# Reviewing a nanobody interface with a Planctomycetota hydrolase-family protein

A methionine on one of the target's loops lies among the aromatic side chains of a 121-residue nanobody. The target is a phospholipase/carboxylesterase/thioesterase domain-containing protein from a Planctomycetota bacterium, possibly represented here by a single domain. All structures and binding effects here come from computation, not experiment.

Target sequence: MLIYEVVPPKRRPRHETAFHCLVLHGLGDSMAGWMPAAPLFDLPELGWVFANAPDEYYGGYSWFELGERMYPDAAGVHRSRAELEETIDHLLGELAIPSERLFVLGFSQGCLMALELALRGPRVFAGVVAISGWVHGIEDYPAQFGAAAPEQHVLMTHGLLDPMLPIDVVRPQAAALKQLGLDLEWREYRKDHGLDPAMEVGDVRRWLNQRMAGALPKPDPLAT

Starting nanobody: QVQLVESGGRLVQTGGSLRLSCAASGDTVNTYFLGWFRQAPGKEREFVAAITPDGKKTYYADSVAGRFTISRDNAKNTVALQMNSLKPEDTAIYYCAAWRGGGFFGSPDYWGQGTQVTVSS

Folding the sequences together gives this model.
Amino acid sequence: MLIYEVVPPKRRPRHETAFHCLVLHGLGDSMAGWMPAAPLFDLPELGWVFANAPDEYYGGYSWFELGERMYPDAAGVHRSRAELEETIDHLLGELAIPSERLFVLGFSQGCLMALELALRGPRVFAGVVAISGWVHGIEDYPAQFGAAAPEQHVLMTHGLLDPMLPIDVVRPQAAALKQLGLDLEWREYRKDHGLDPAMEVGDVRRWLNQRMAGALPKPDPLAT
Amino acid sequence: QVQLVESGGRLVQTGGSLRLSCAASGDTVNTYFLGWFRQAPGKEREFVAAITPDGKKTYYADSVAGRFTISRDNAKNTVALQMNSLKPEDTAIYYCAAWRGGGFFGSPDYWGQGTQVTVSS
């Protein structure tokens, strides 16, 4: 089970179960490095959860090993997904929420892991935000889709100027997932690998709000 | 604070070799990932190579793997790029870069001013 920190929502939502967002950091980063995302996104009704990846990596943490050509170690990806699934079980119990009230937001390596959870795992999330990453084993789909994959809602974002993960490599992967029927929204920004604090953050904030609003219970029209 | 100064860029013939060097200064430079990026005329900047703080792991873009070798000397606070079997498409301004902590696949924290490499046919 991974180490994580919960930051409760600043404002109690009208419904009794608050949404939370689980944040998965990039290679060599940490939960502490990403905790500024909470005030940056400025979503006072949203709780936040920040996790450290399982492996130490030069003062931070890593989800999986990369070879010299930067290809993911498939066994490492699989082990980290299993650790995340165990961690999410504990987290959902702690928060007393269903997985449909949990967003997953991943950056870089964490983006790959967020997509692994969404596409191969059993849980339907509130939504998945996949930032500046890539898809592991795109050729495995649709055969390896988990039962929850058709019900996911994905926002996938990338930088036109990303020198680490060239958009010409990642854009076709996103297009392939859309062609397989996934509810995946793809957005491009004039940015490098990092998170753009203006346009991208604003769009992610709006997308998360729209997902939360659409999931709220509606009045029963027959209950008068 | 880190400062990075590249050297060694010049004109070379196709098939030739060239070694770039980057002098890194700062009290904690040995805790940084160091690497090289390049920008060809009219193209976007691209990743070339990176090396971990302890020098034990190296990473290369597919376009240079097997031809380029990154190394570092923590006693001298230098990072080098040995470029072999040079091609005209390797023509670019080469930039030294540094990351600390979670920045390896993020934007580098520090950049050098660049050194021009030109590979003639």

Numbering runs sequentially along each chain, without an antibody scheme.

In the starting design, which is the first lead, binder F47, Y59 and F105 meet that methionine, M70. CDR1 and CDR2 cover target Y57 and Y58, while CDR2 and the adjoining framework follow the target's E65–Y71 loop. Framework F37 rests against target P163 and M164, and CDR3 reaches target L27, D192 and H193. All mutations are in the binder.

## D54T+S107N

D54 in CDR2 lies against target Y58 and hydrogen-bonds to it, while S107 in CDR3 hydrogen-bonds to target D192. Once D54T+S107N is made, the binder is predicted to grip far more loosely than the current lead.

No reliable binding arrangement emerges. Both replacements are polar, but their different shapes may spoil the hydrogen bonds, and either could be responsible.

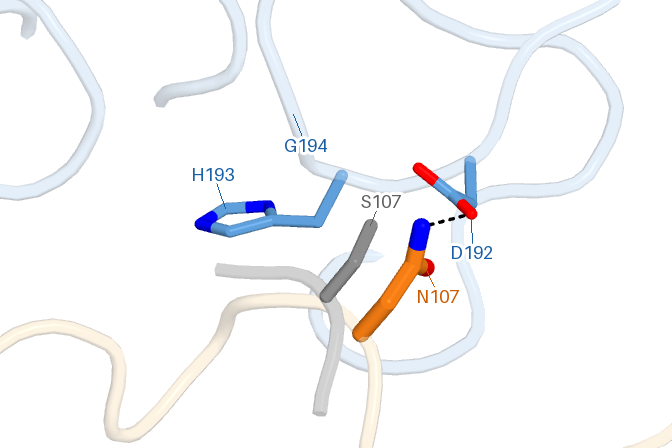
S107N beside target D192, H193 and G194, with the old side chain gray, the new one orange and target residues blue. Here and below, any dashes link polar atoms that lie close in one sampled model; the discussion ignores those that don't recur across predictions.

## Y59R+G101A

Y59 in CDR2 hydrogen-bonds to target Y57 and rests on L66 and M70. G101 in CDR3 grazes target G28. Given Y59R+G101A, the binder is expected to bind far worse.

The modelled complex is too uncertain to show new contacts. Arginine plausibly suits the nonpolar leucine and methionine surface less well than an aromatic ring does.

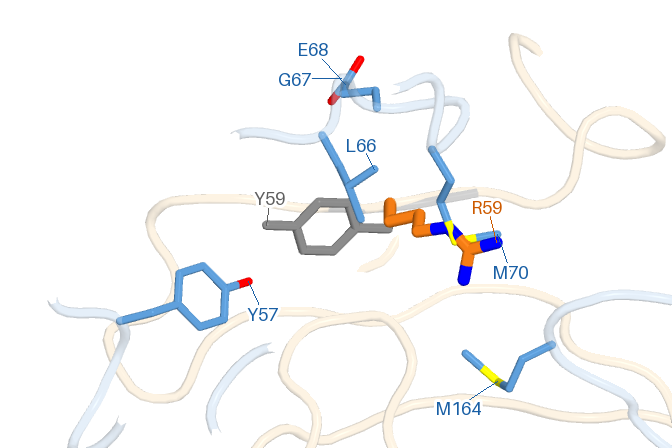
Y59R overlaid on the earlier pose, near target Y57, L66 and M70.

## F33M+R100Q

F33 in CDR1 sits against target Y57 and Y58, whereas R100 in CDR3 has no lasting contact. This variant's predicted affinity is higher, and it becomes the current lead.

M33 retains the contact with target Y57 alone, Q100 stays clear, and binder W99 now settles against target M164. A flexible methionine may fit more easily beside the tyrosines, or removing the arginine may alter CDR3. The two effects cannot be separated.

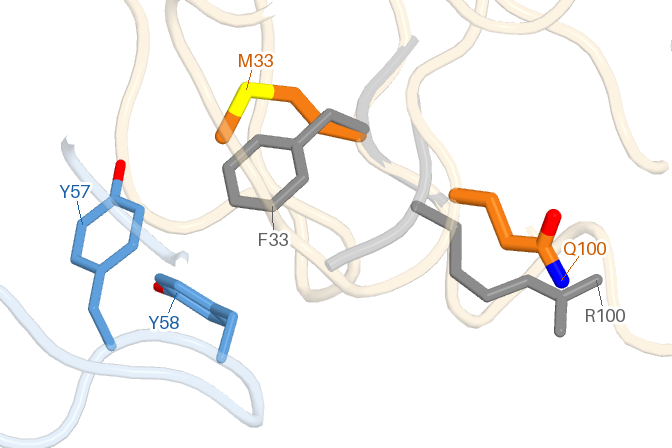
F33M+R100Q with target Y57 and Y58.

## P53F+T58K

In CDR2, P53 leans on target Y58 and T58 hydrogen-bonds to target E68. With P53F+T58K in place, the computed grip is far looser than the current lead's.

The binder cannot be placed with confidence. Proline both restrains a loop and offers a compact surface to an aromatic ring, so phenylalanine may disturb shape and packing together. A cost from T58K is also possible.

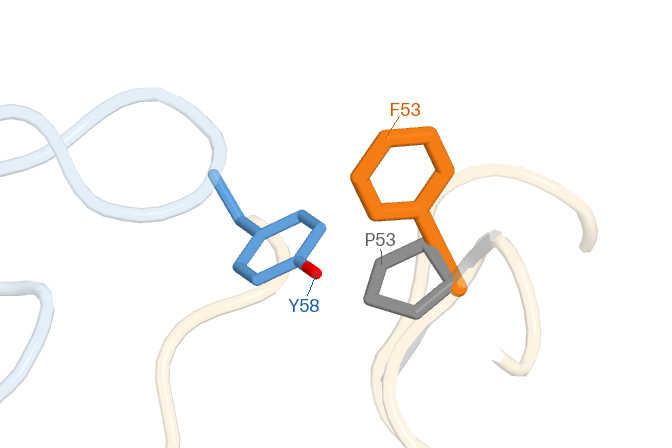
P53F overlaid on the earlier pose, beside target Y58.

## M33A+P53L

Binder M33 and P53 cover target Y57 and Y58, respectively. If the binder receives M33A+P53L, it is predicted to bind far worse.

There is no dependable pose to inspect. Alanine shortens one side chain while leucine enlarges the other and removes proline's restraint, which may undo the fit around the tyrosine pair.

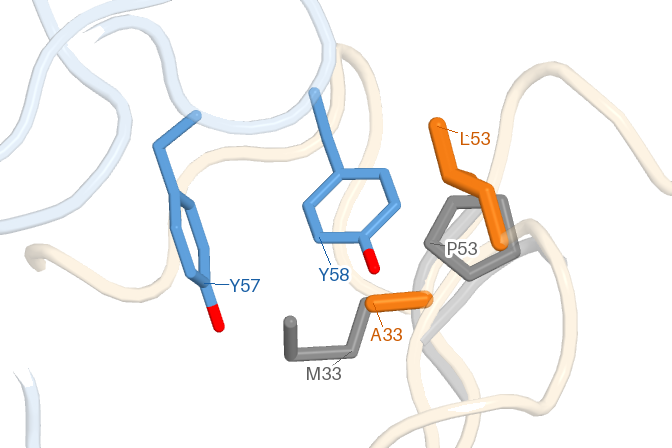
M33A+P53L overlaid on the earlier pose, with target Y57 and Y58.

## K57Y+G102M

K57 in CDR2 forms a salt bridge with target E65, and G102 in CDR3 skims target G28, Y57 and Y58. Modelled affinity for K57Y+G102M is far lower than the current lead's.

The new contacts are unresolved. Tyrosine cannot supply the lysine's positive charge, a likely cost, and methionine may crowd the space beside the former glycine.

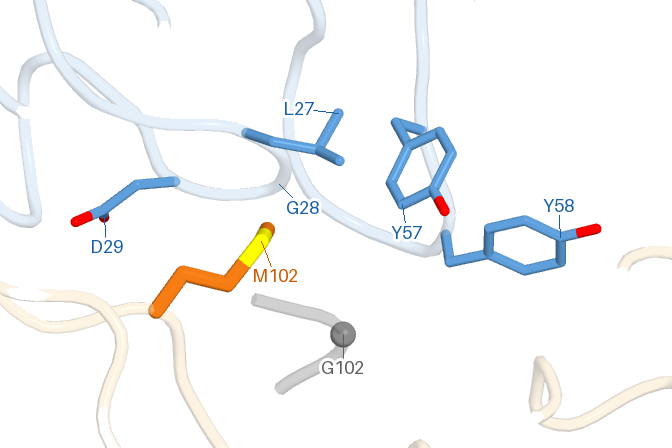
G102M overlaid on the earlier pose, near target G28, Y57 and Y58.

## T58K+G101A

Binder T58 hydrogen-bonds to target E68, and binder G101 brushes target G28 and Y58. Once T58K+G101A is made, the binder is expected to grip more tightly. This becomes the current lead, retaining F33M+R100Q.

K58 only grazes target E68, and A101 only grazes target Y58, so the contacts do not explain the gain. Lysine may attract the glutamate from a distance, or alanine may steady CDR3. Each mutation appeared in an earlier losing pair, which now casts suspicion on their partners, P53F and Y59R.

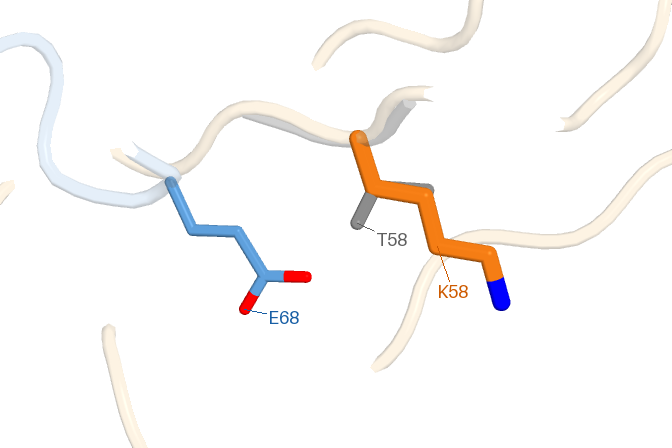
T58K beside target E68.

## K56L+G106N

K56 in CDR2 lies at the fringe of target Y58, and G106 in CDR3 at the fringe of target H193. Given K56L+G106N, the binder is predicted to bind about as well as the current lead, which stays.

L56 remains marginal, and N106 only brushes target D29, F107 and H193. Neither seems to engage enough surface to matter.

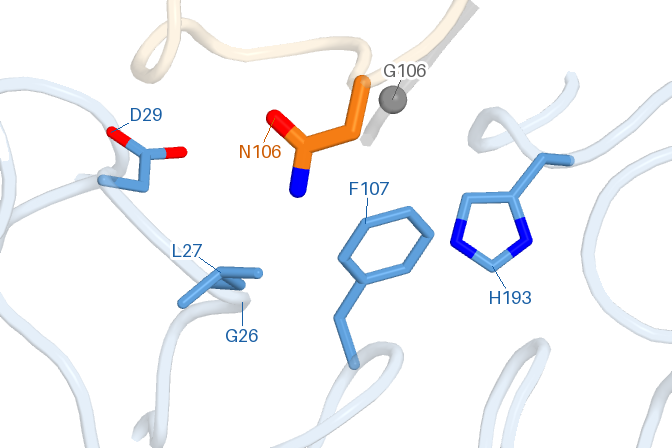
G106N near target D29, F107 and H193.

## K57F+F105L

Binder K57 pairs with target E65. F105 in CDR3 nestles among target L27, M70 and M164 and has a backbone hydrogen bond with H193. Computed affinity for this variant is far lower.

No trustworthy pose results. Removing the lysine's charge again accompanies a large loss, although leucine may also fill the hydrophobic patch less well than phenylalanine.

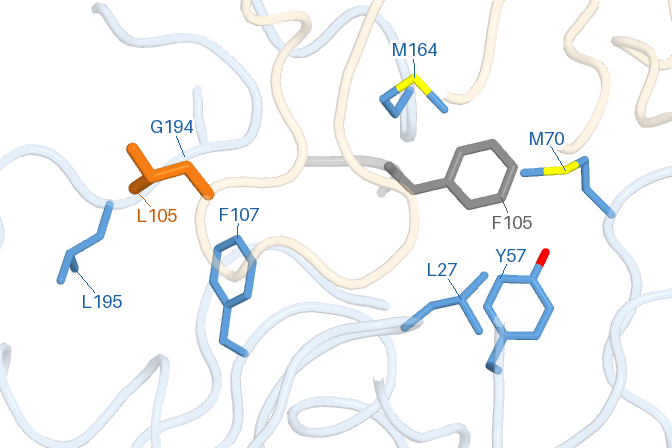
F105L overlaid on the earlier pose, among target L27, M70 and M164.

## P53M+F105M

Binder P53 rests on target Y58, while binder F105 occupies the target's L27, M70 and M164 patch. Once both become methionine, the predicted grip is far looser.

The binder shifts. M53 meets target P197, and M105 lies against target F107, H193 and G194, with a backbone hydrogen bond to W34. Binder M33 leaves target Y57. These new contacts probably reflect displacement from a better fit.

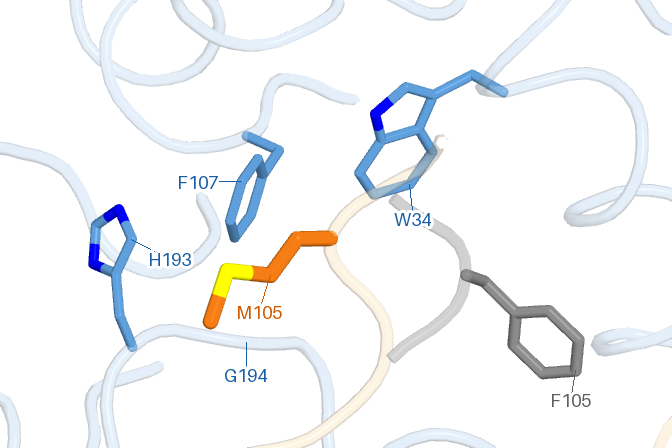
F105M with the old binder overlaid on the new pose, near target W34, F107, H193 and G194.

## K58V+F105M

Binder K58 lightly touches target E68, and binder F105 contacts target L27, M70, M164 and H193. If given K58V+F105M, the binder is expected to bind much as before, and the current lead is kept.

V58 presses against target E68, and M105 against target M70, M164, L165 and H193. Binder A101 and F104 gain packing with target Y58 and M164, respectively, while binder M33 loses target Y57. Methionine appears a workable hydrophobic substitute here, suggesting that P53M is the larger problem in the preceding variant.

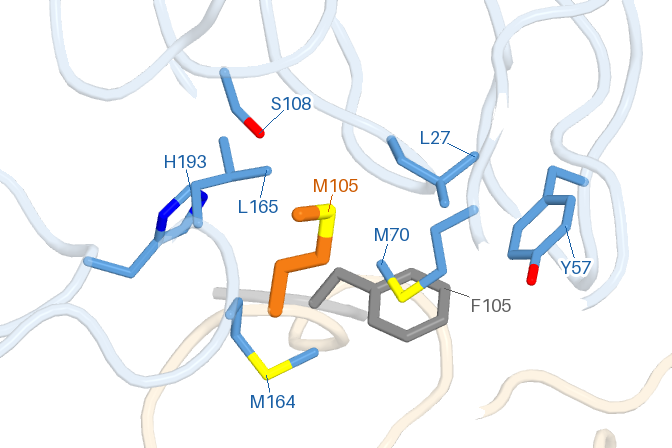
F105M among target M70, M164, L165 and H193.

## P53L+K58R

Binder P53 sits against target Y58, and binder K58 just reaches target E68. Predicted affinity for P53L+K58R is far below the current lead's.

L53 has no stable contact, and R58 remains peripheral. Binder Y32 meets the target's tyrosine pair as M33 withdraws, and binder F104 finds target W34. Binder F105 loses target M70 and its hydrogen bond with H193. A change in CDR2 thus seems able to unsettle CDR3 as well.

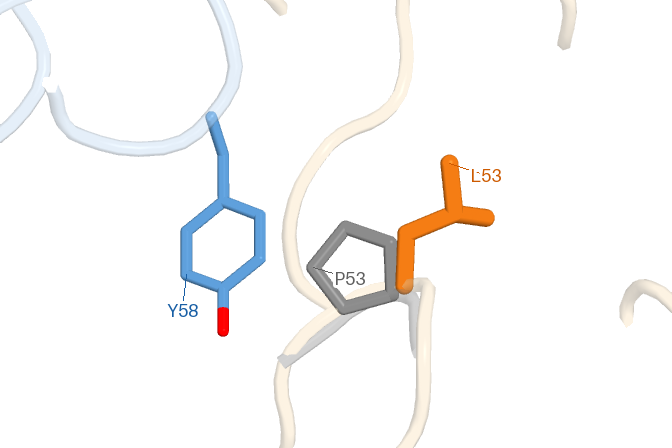
P53L beside target Y58.

## P53I+Y59K

Binder P53 contacts target Y58, while binder Y59 links target Y57 with L66 and M70. With P53I+Y59K made, the binder is modelled as gripping far more loosely.

Its position on the target is uncertain. The pair removes both the proline's restraint and the tyrosine's ring, and either loss could account for the result.

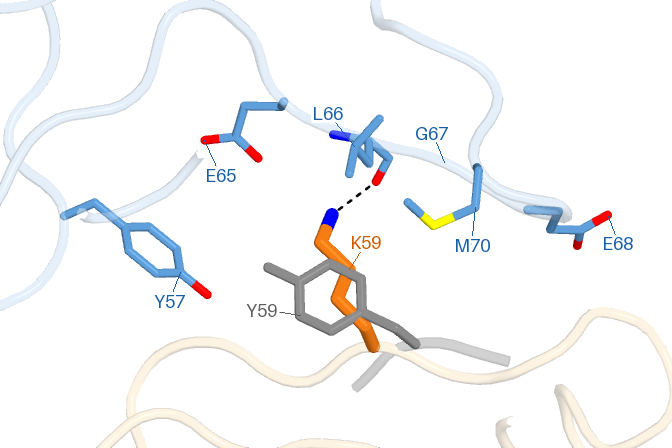
Y59K near target Y57, L66 and M70.

## P53L+S107R

Binder P53 lies on target Y58, and binder S107 hydrogen-bonds to target D192. Given P53L+S107R, the binder is predicted to bind worse.

R107 forms a salt bridge with target D192, but L53 finds no steady partner. Binder Y32 again meets the target tyrosines as M33 disengages, and binder F105 trades target L27 and M70 for W34. The salt bridge may explain why the loss is milder than with other P53L variants, though S107R is never tested alone.

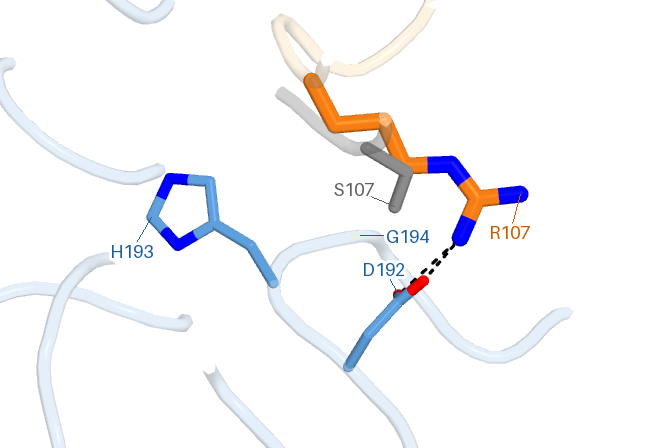
S107R beside target D192, H193 and G194.

## W99Y+G102L

In the current lead's CDR3, W99 only skims target M164, and G102 brushes target G28 and D29. This variant's computed affinity is similar, so it is not carried forward.

The pose moves. Y99 has no lasting contact, while L102 rests on target M164 and H193. Binder A101 gains target G28 and D29, and binder F104 gains target W34. Meanwhile, binder M33 loses target Y57, and binder F105 loses target L27 and M70. The gains and losses appear to cancel.

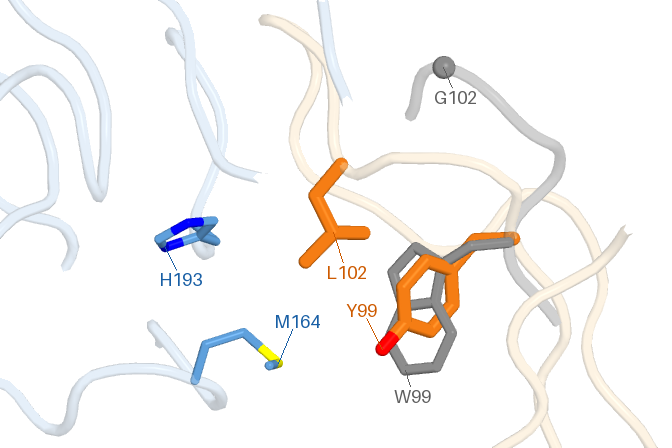
W99Y+G102L with the old binder overlaid on the new pose, near target M164 and H193.

## Y59L+F104W

Binder Y59 hydrogen-bonds to target Y57 and covers L66 and M70. F104 in CDR3, initially against target L27, lies on target Y57 and Y58 in the current lead. Once Y59L+F104W is made, the expected grip is far looser.

L59 touches target E68 and M70 but lacks the hydrogen bond and the L66 contact. W104 meets target L27 and Y57, and binder M33 loses its hold on that tyrosine. Hydrophobicity alone may be insufficient at position 59, although the bulkier tryptophan could share the blame.

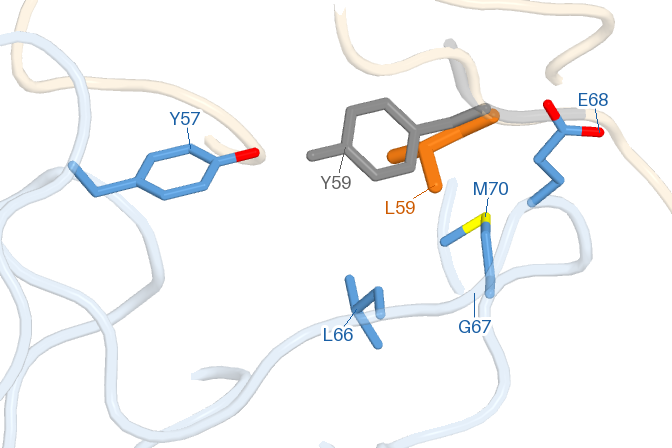
Y59L near target Y57, L66, E68 and M70.

## F33M+T58K+R100Q+G101A

The best design overall carries these four mutations. It is predicted to bind far better than the starting nanobody, and its interface is modelled with confidence.

Final sequence: QVQLVESGGRLVQTGGSLRLSCAASGDTVNTYMLGWFRQAPGKEREFVAAITPDGKKKYYADSVAGRFTISRDNAKNTVALQMNSLKPEDTAIYYCAAWQAGGFFGSPDYWGQGTQVTVSS

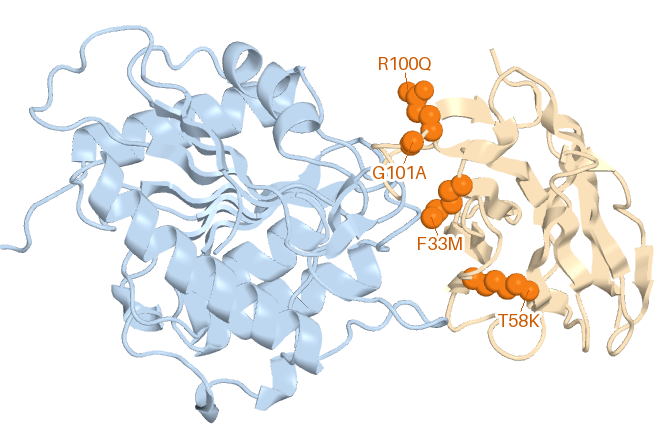
The whole complex, with the target pale blue, the binder pale orange and the side chains of F33M+T58K+R100Q+G101A as orange spheres.

## What this target wants from a binder

The predictions favor a CDR2 with a compact proline at 53 against target Y58, a positive side chain at 57 facing target E65, and a tyrosine at 59 that hydrogen-bonds to target Y57 while covering L66 and M70. Every variant replacing one of these loses predicted affinity, though paired mutations leave each individual role an inference.

In CDR3, they favor a sizeable hydrophobic residue at 105 against target M70 and M164: phenylalanine, or methionine alongside K58V. The best design also keeps aromatic F104 on the target's tyrosine pair, with hydrogen bonds from binder T52 and D54 to target Y58 and from binder S107 to target D192. Its framework contributes too, notably F37 and F47 around target P163 and M164, and Y60 along target E68, but these positions are untested.

Predicted gains come from the pairs F33M+R100Q and T58K+G101A, which leave the central contacts largely intact. The predictions argue against larger hydrophobic residues at binder position 53, uncharged aromatics at 57, and basic or aliphatic replacements at 59. They also show no benefit from new contacts that come at the cost of pulling binder F105 away from target M70.